# Fitting a minibinder to a PIN domain protein

An aspartate stands out on this site, a negative charge on a helix rich in leucines and alanines. The target is a PIN domain nucleic-acid-binding protein from Oscillatoriales, and a 64-residue minibinder lays a small sheet and a loop across its surface. Every structure and binding outcome here is a computed prediction, not a measurement.

Target: MKRVLFDSDVVLDVLLERQPFFAASALALDAVGQGKVEGYIAGHSITNIFYLLRRHLGKEKSQEVLMNLMSKMVTAGVTDAVIRSAFSSGFKDFEDGVTYAAAAGVGVDYIVTRNIKDFRLGSIPAMLPEVFSNIILVSEGE

Starting binder: MKLTEEQEKVVREFLEEHKDEIRRYEVYRTAFTPYILVVFFFKDGGMMIFYFHKNKVSKYPIPR

The predicted pose of the binder on its target:
């Protein structure tokens, strides 16, 4: 079973129904819900997601939504080693470096993100939600 | 959750209009949203996503 890290932008597209990205991101993320992949979210991304959800949905609804997500997702740990690796990673955006290092620490097969260029320096394939869905869902039907 | 009769008609009409182009379709009751997704897989490798919530229908094409 493939291990897949979902970047916060993809998760937010789904949970906040952000157009025009909602449909592609929702289908990609539902591969976790269907049990087709093992889904991961980096620890620092989870805190950012909750912060943004709370501003849009209020505290109670945000907790409910995030708890439901995390019932099927696994946290990719953001440890001291992950942070130190991010400093030496060469990523232009430090937060993306942390996301990548957390993904590498788990040994994910793919990173799903809308900003594939942000992960270009790493060896883990990064792909758009629609590309990921095509690989996982279209190939299965053949 | 299930599609309404009108929503099912929308799906059937799309299938009939594109019957020579569509390889298969799948219905996804999503785990993380209140939406049902109906994904049409085209013979050329593209997809069309219909997403339904209550009485609303929205469409999102994904090219090959």
């Amino acid at each position: 079973m493939k291990r897949v890290l979902f970047d916060s932008d993809v998760v937010l597209d789904v949970l906040l129904e952000r157009q025009p990205f909602f449909a592609a991101s929702a289908l990609a993320l539902d591969a976790v819900g269907q049990g087709k992949v093992e889904g991961y979210i980096a620890g620092h991304s989870i805190t950012n997601i909750f912060y943004l959800l709370r501003r849009h949905l209020g505290k109670e609804k945000s907790q409910e939504v995030l708890m439901n997500l995390m019932s099927k997702m696994v946290t990719a740990g953001v440890t001291d080693a992950v942070i130190r690796s991010a400093f030496s990673s060469g990523f232009k955006d430090f937060e993306d470096g942390v996301t990548y290092a957390a993904a590498a620490g788990v040994g994910v097969d793919y990173i799903v993100t809308r900003n594939i260029k942000d992960f270009r320096l790493g060896s883990i394939p990064a792909m758009l939600p629609e590309v990921f869905s095509n690989i996982i869902l279209v190939s299965e039907g053949e | 959750m299930k599609l309404t009769e009108e929503q099912e008609k929308v799906v059937r009409e799309f299938l009939e209009e594109h019957k020579d182009e569509i390889r298969r379709y799948e219905v996804y009751r999503t785990a993380f949203t209140p939406y049902i997704l109906v994904v049409f897989f085209f013979k050329d490798g593209g997809m069309m996503i219909f997403y339904f919530h209550k009485n609303k229908v929205s469409k999102y094409p994904i090219p090959r």

Each round edits the best design so far and is compared with it.

## The sheet and its loop

Q: What does changing binder arginine 23 to lysine do to affinity?

A: The prediction leaves it about the same. Arg23 hydrogen-bonds to the backbone of target Val138, which lysine only grazes, so that bond seems dispensable. The starting design stays.

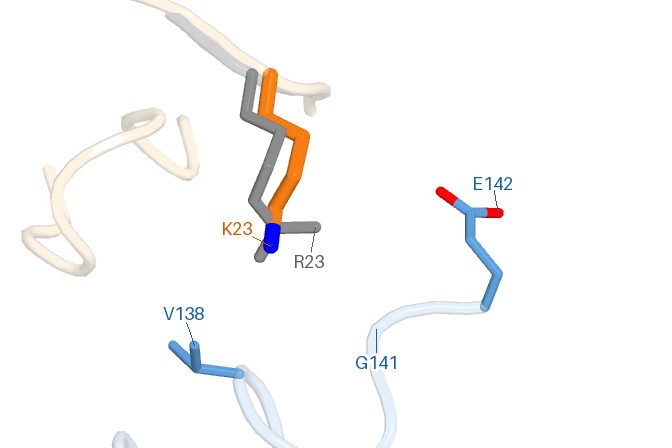
Arginine 23 to lysine near target Val138, Gly141 and Glu142, with the old side chain gray, the new one orange and target residues blue. The close-ups each come from a single predicted structure, whose polar contacts are dashed; a bond that most other predictions lack is treated as absent in the text.

Q: What would you expect from arginine 24 to threonine with methionine 47 to serine?

A: Expect much weaker binding. Arg24 bonds to the backbone of target Leu137 and rests on Gly141, while Met47 covers target Asn134 and Val138. Neither shorter replacement keeps a steady contact, and binder Gly45 loses its backbone bond to Asn134. The pair is dropped, with neither edit singled out.

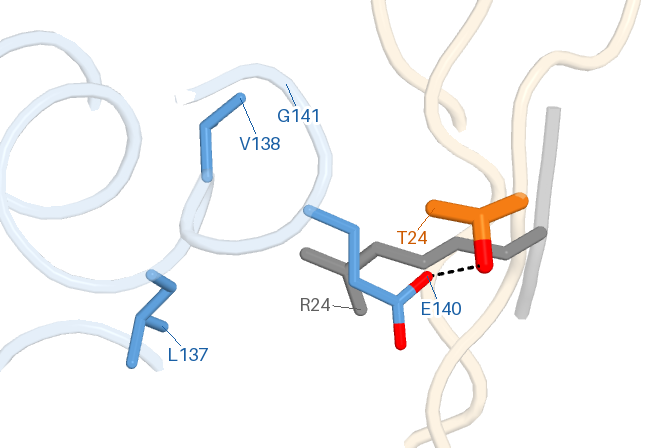
Arginine 24 to threonine beside target Leu137, Val138, Glu140 and Gly141.

Q: What happens when the binder carries threonine 33 to arginine?

A: Predicted binding deteriorates sharply. The loop's Thr33 sits against target Phe22. Arginine instead reaches target Val14, the Leu15 backbone and Glu17, forming a salt bridge with the last. Meanwhile, binder Thr30, Phe32 and Tyr51 lose contacts, suggesting that the long side chain unsettles the fit. Threonine stays.

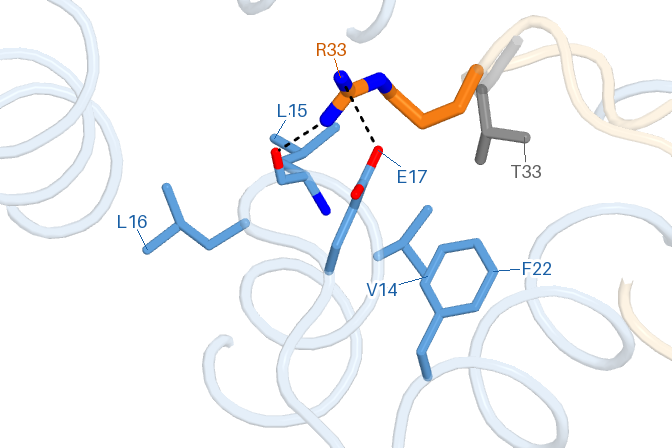
Threonine 33 to arginine among target Val14, Leu15, Leu16, Glu17 and Phe22.

Q: After arginine 24 to alanine and isoleucine 49 to leucine, how well does the binder bind?

A: About as well as before, by prediction. Alanine gives up the Arg24 contacts, while leucine covers target Ala23 and Leu27 as isoleucine does. Neither edit is kept. Since losing Arg24 is tolerable here, Met47 may be the costlier loss in round 2, though neither round isolates it.

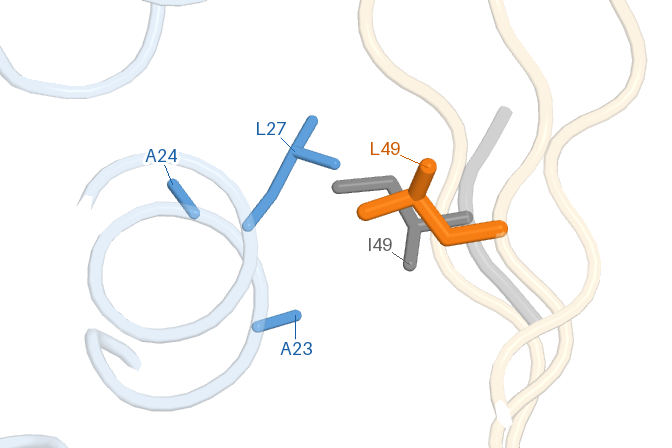
Isoleucine 49 to leucine against target Ala23, Ala24 and Leu27.

Q: Is tyrosine 35 to tryptophan a favourable change?

A: It is predicted to be neutral. Both loop aromatics hydrogen-bond to target Glu17 and lie against Glu17 and Phe22. The larger ring finds no new partner, and tyrosine stays.

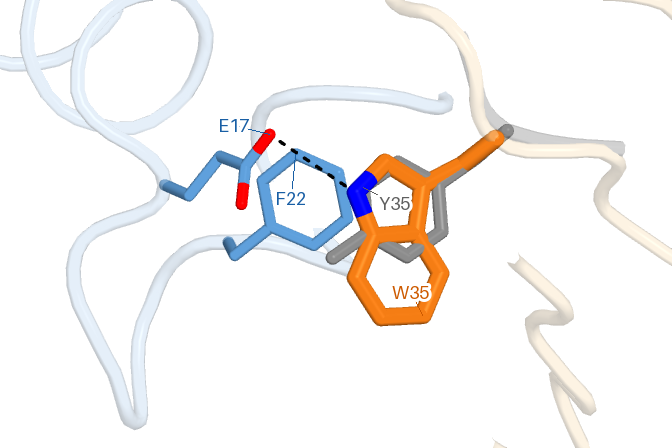
Tyrosine 35 to tryptophan beside target Glu17 and Phe22.

Q: Would arginine 29 to glutamine disrupt binding?

A: No, modelled binding looks undisturbed. Both side chains, on the first strand, only brush target Asp30, so the positive charge apparently contributes little. The edit is not kept.

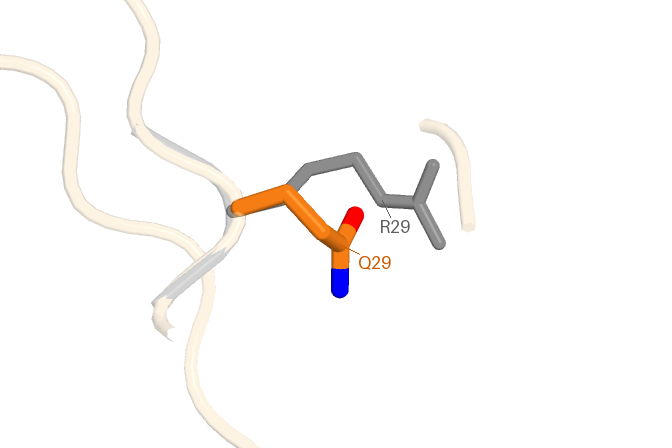
Arginine 29 to glutamine, with no target residue close enough to draw.

## Across the target's helices

Q: What do threonine 30 to serine and phenylalanine 41 to leucine do to affinity?

A: They raise predicted affinity. Binder Thr30 merely rests against target Asp30, whereas serine hydrogen-bonds to it. On the second strand, leucine keeps phenylalanine's contacts with target Leu137 and Val138 using less bulk. Binder Glu26 and Tyr28 also engage target Lys36, although Glu26 comes close to the like-charged target Glu140. This round cannot divide the credit, and both edits enter the best design so far.

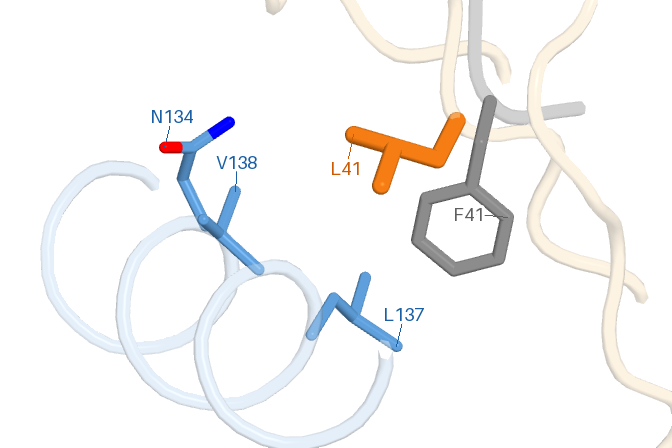
Phenylalanine 41 to leucine by target Asn134, Leu137 and Val138.

Q: What would you expect from glycine 45 to serine with isoleucine 49 to lysine?

A: Expect far weaker binding, as the prediction cannot place the binder reliably. Before the edits, Gly45 bonds through its backbone to target Asn134, and Ile49 covers target Ala23 and Leu27. Lysine may bring a charge onto that greasy patch, or serine may strain a backbone shape that suits glycine. Both are dropped.

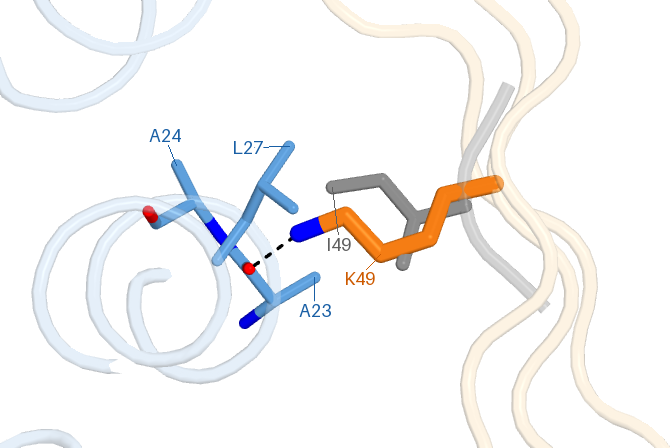
Isoleucine 49 to lysine near target Ala23, Ala24 and Leu27.

Q: What happens when the binder carries tyrosine 28 to phenylalanine?

A: Predicted binding improves. Removing the hydroxyl costs a hydrogen bond to target Lys36, but the ring keeps target Leu27 and Gln34 and adds Asp30. A plain ring may settle more snugly against this helix. Phe28 joins the best design so far.

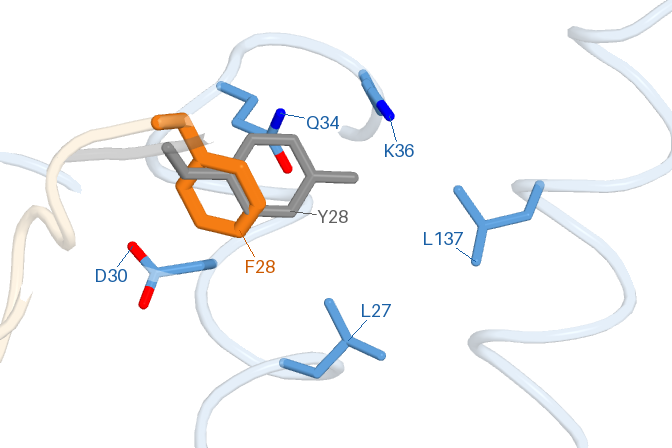
Tyrosine 28 to phenylalanine among target Leu27, Asp30, Gln34, Lys36 and Leu137.

## Around the target's C-terminal helix

Q: After arginine 24 to tyrosine, how well does the binder bind?

A: Probably about as well as before, the prediction says. Tyrosine preserves the bond to the target's Leu137 backbone and the contacts with Leu137 and Gly141, losing Glu140. A positive charge seems optional here, but Arg24 stays.

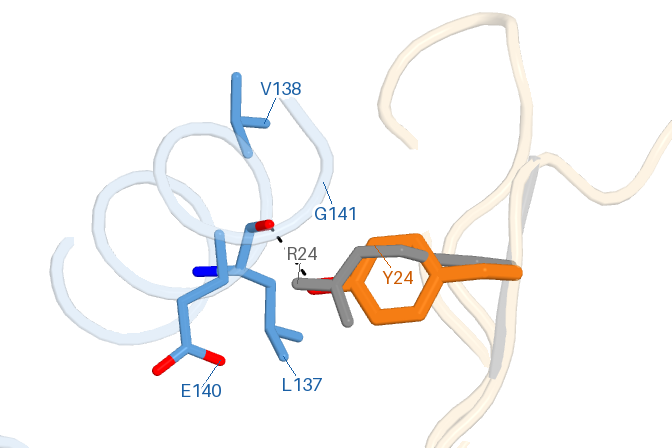
Arginine 24 to tyrosine beside target Leu137, Val138, Glu140 and Gly141.

Q: Is arginine 24 to tyrosine together with leucine 41 to phenylalanine favourable?

A: No, it is predicted to be strongly unfavourable. Phe41 still meets target Leu137 and Val138, but Tyr24 now only skims that helix, and binder Glu26 loses its salt bridge to target Lys36. Tyrosine alone is tolerated, so suspicion falls on the phenylalanine or the combination. Neither is kept.

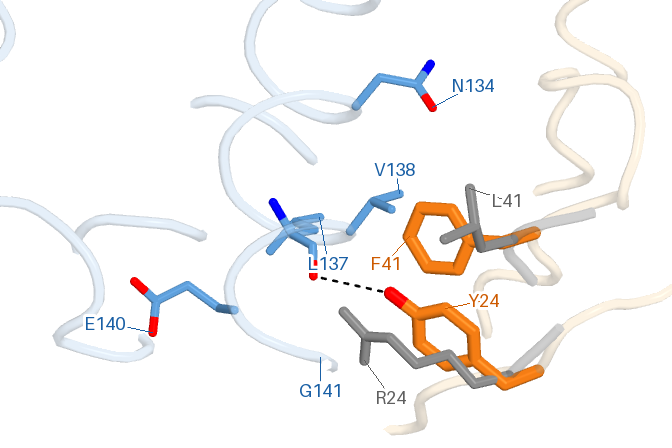
Arginine 24 to tyrosine and leucine 41 to phenylalanine by target Asn134, Leu137, Val138, Glu140 and Gly141.

Q: Would arginine 23 to lysine disrupt binding in the current design?

A: No, predicted binding looks undisturbed. By now Arg23 has no lasting contact with the target, and lysine makes none either. Arginine stays.

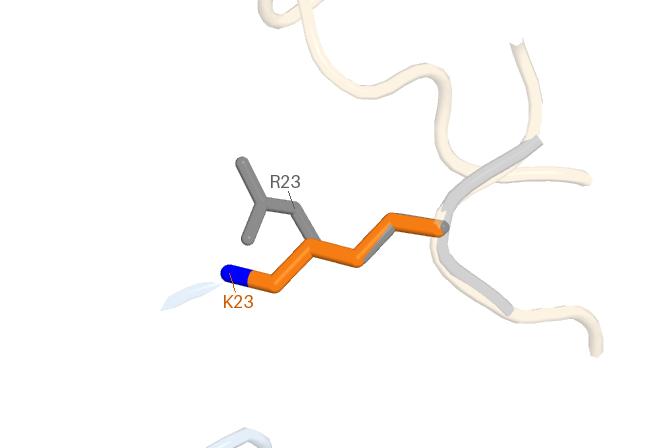
Arginine 23 to lysine, with no target residue near enough to show.

Q: What do serine 30 to alanine and leucine 41 to methionine do to affinity?

A: They greatly reduce predicted affinity. Alanine has no hydroxyl to bond with target Asp30, and methionine holds target Leu137 but lets go of Val138. Either loss could matter, and both edits are dropped.

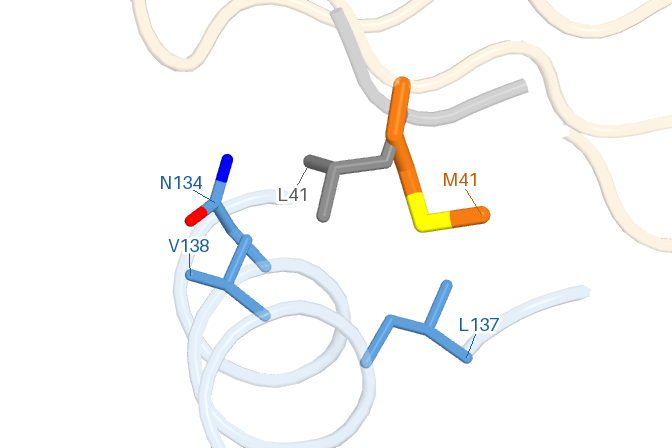
Leucine 41 to methionine near target Asn134, Leu137 and Val138.

Q: What would you expect from leucine 41 to phenylalanine alone?

A: Expect much weaker binding. The ring touches the same target Leu137 and Val138, yet binder Arg24 slips off Leu137 and Glu140, and binder Phe28 off target Leu27. The extra bulk may keep its neighbours from seating. Leucine stays, and this result suggests it contributes to the gain in round 7.

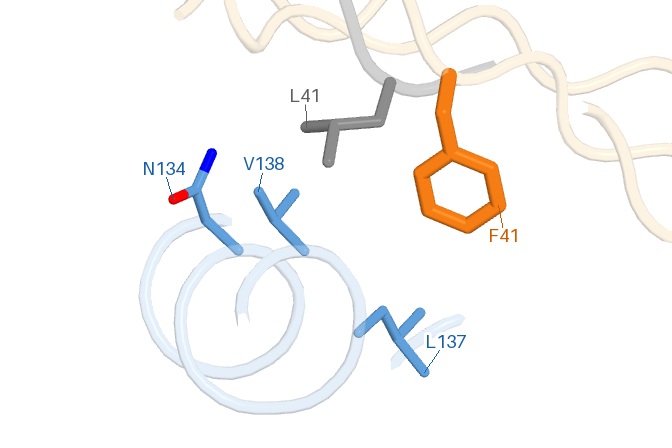
Leucine 41 to phenylalanine against target Asn134, Leu137 and Val138.

## The binder's helix, loop and second strand

Q: What happens when the binder carries valine 10 to alanine?

A: Predicted binding stays level. This position lies in the binder's helix, where neither residue makes steady contact with the target. Valine stays.

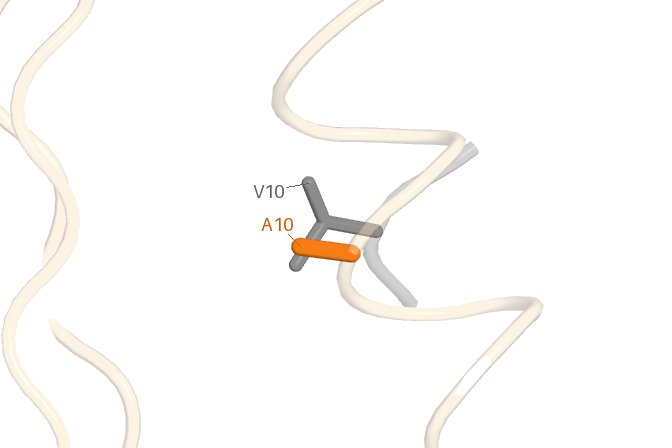
Valine 10 to alanine, with no target residue within drawing range.

Q: After tyrosine 35 to lysine and leucine 41 to phenylalanine, how well does the binder bind?

A: Far less well, by prediction. Lysine swaps the hydrogen bond to target Glu17 for a salt bridge and still touches target Phe22. Phe41 keeps target Leu137 and Val138, but binder Arg24 again loses contacts. Phenylalanine alone causes a large drop, so the effect of lysine remains unclear. Both are dropped.

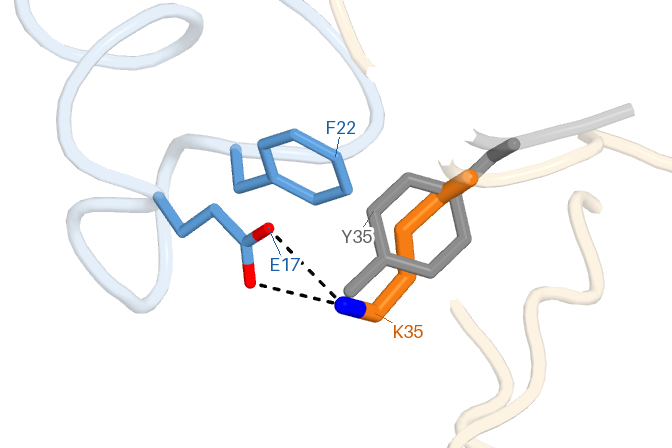
Tyrosine 35 to lysine beside target Glu17 and Phe22.

## What this surface asks of a binder

The best design overall comes from round 9 and carries threonine 30 to serine, phenylalanine 41 to leucine and tyrosine 28 to phenylalanine. It is predicted to bind far better than the start, with a confidently modelled interface.

Final binder: MKLTEEQEKVVREFLEEHKDEIRRYEVFRSAFTPYILVVFLFKDGGMMIFYFHKNKVSKYPIPR

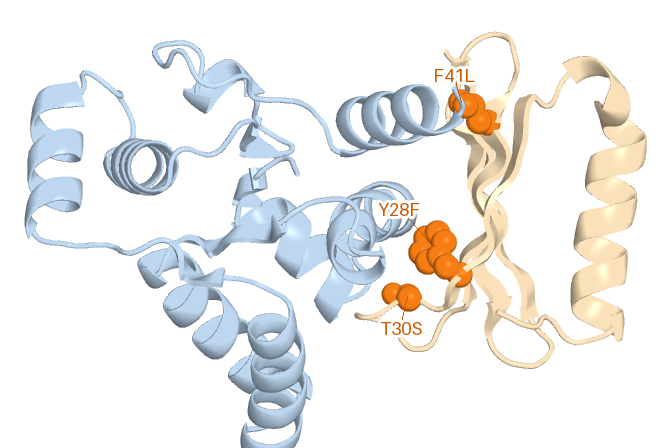
The final complex, with the target pale blue, the binder pale orange and the side chains that differ from the start as orange spheres.

The predictions favour a sheet with closely fitted nonpolar side chains. Binder position 41 prefers leucine against target Leu137 and Val138, and position 28 prefers a plain phenyl ring against target Leu27, Asp30 and Gln34. Position 49 appears to accept isoleucine or leucine over target Ala23 and Leu27. Gly45 and Met47 are worth retaining along the target's C-terminal helix, though neither is edited alone.

In the loop, the favoured design offers target Asp30 a small hydroxyl side chain at binder position 30, a compact threonine at 33 for target Phe22, and a hydrogen-bonding aromatic at 35 for target Glu17. Binder Ala31 and Phe32, never edited, add backbone bonds and nonpolar contact respectively. Positions 10, 23, 24 and 29 look more forgiving.

The predictions argue against phenylalanine at 41 and arginine at 33, and, from paired edits only, against lysine at 49, serine at 45 or 47, alanine at 30 and methionine at 41. On this surface, a new salt bridge appears to count for less than a fit that keeps the neighbouring side chains seated.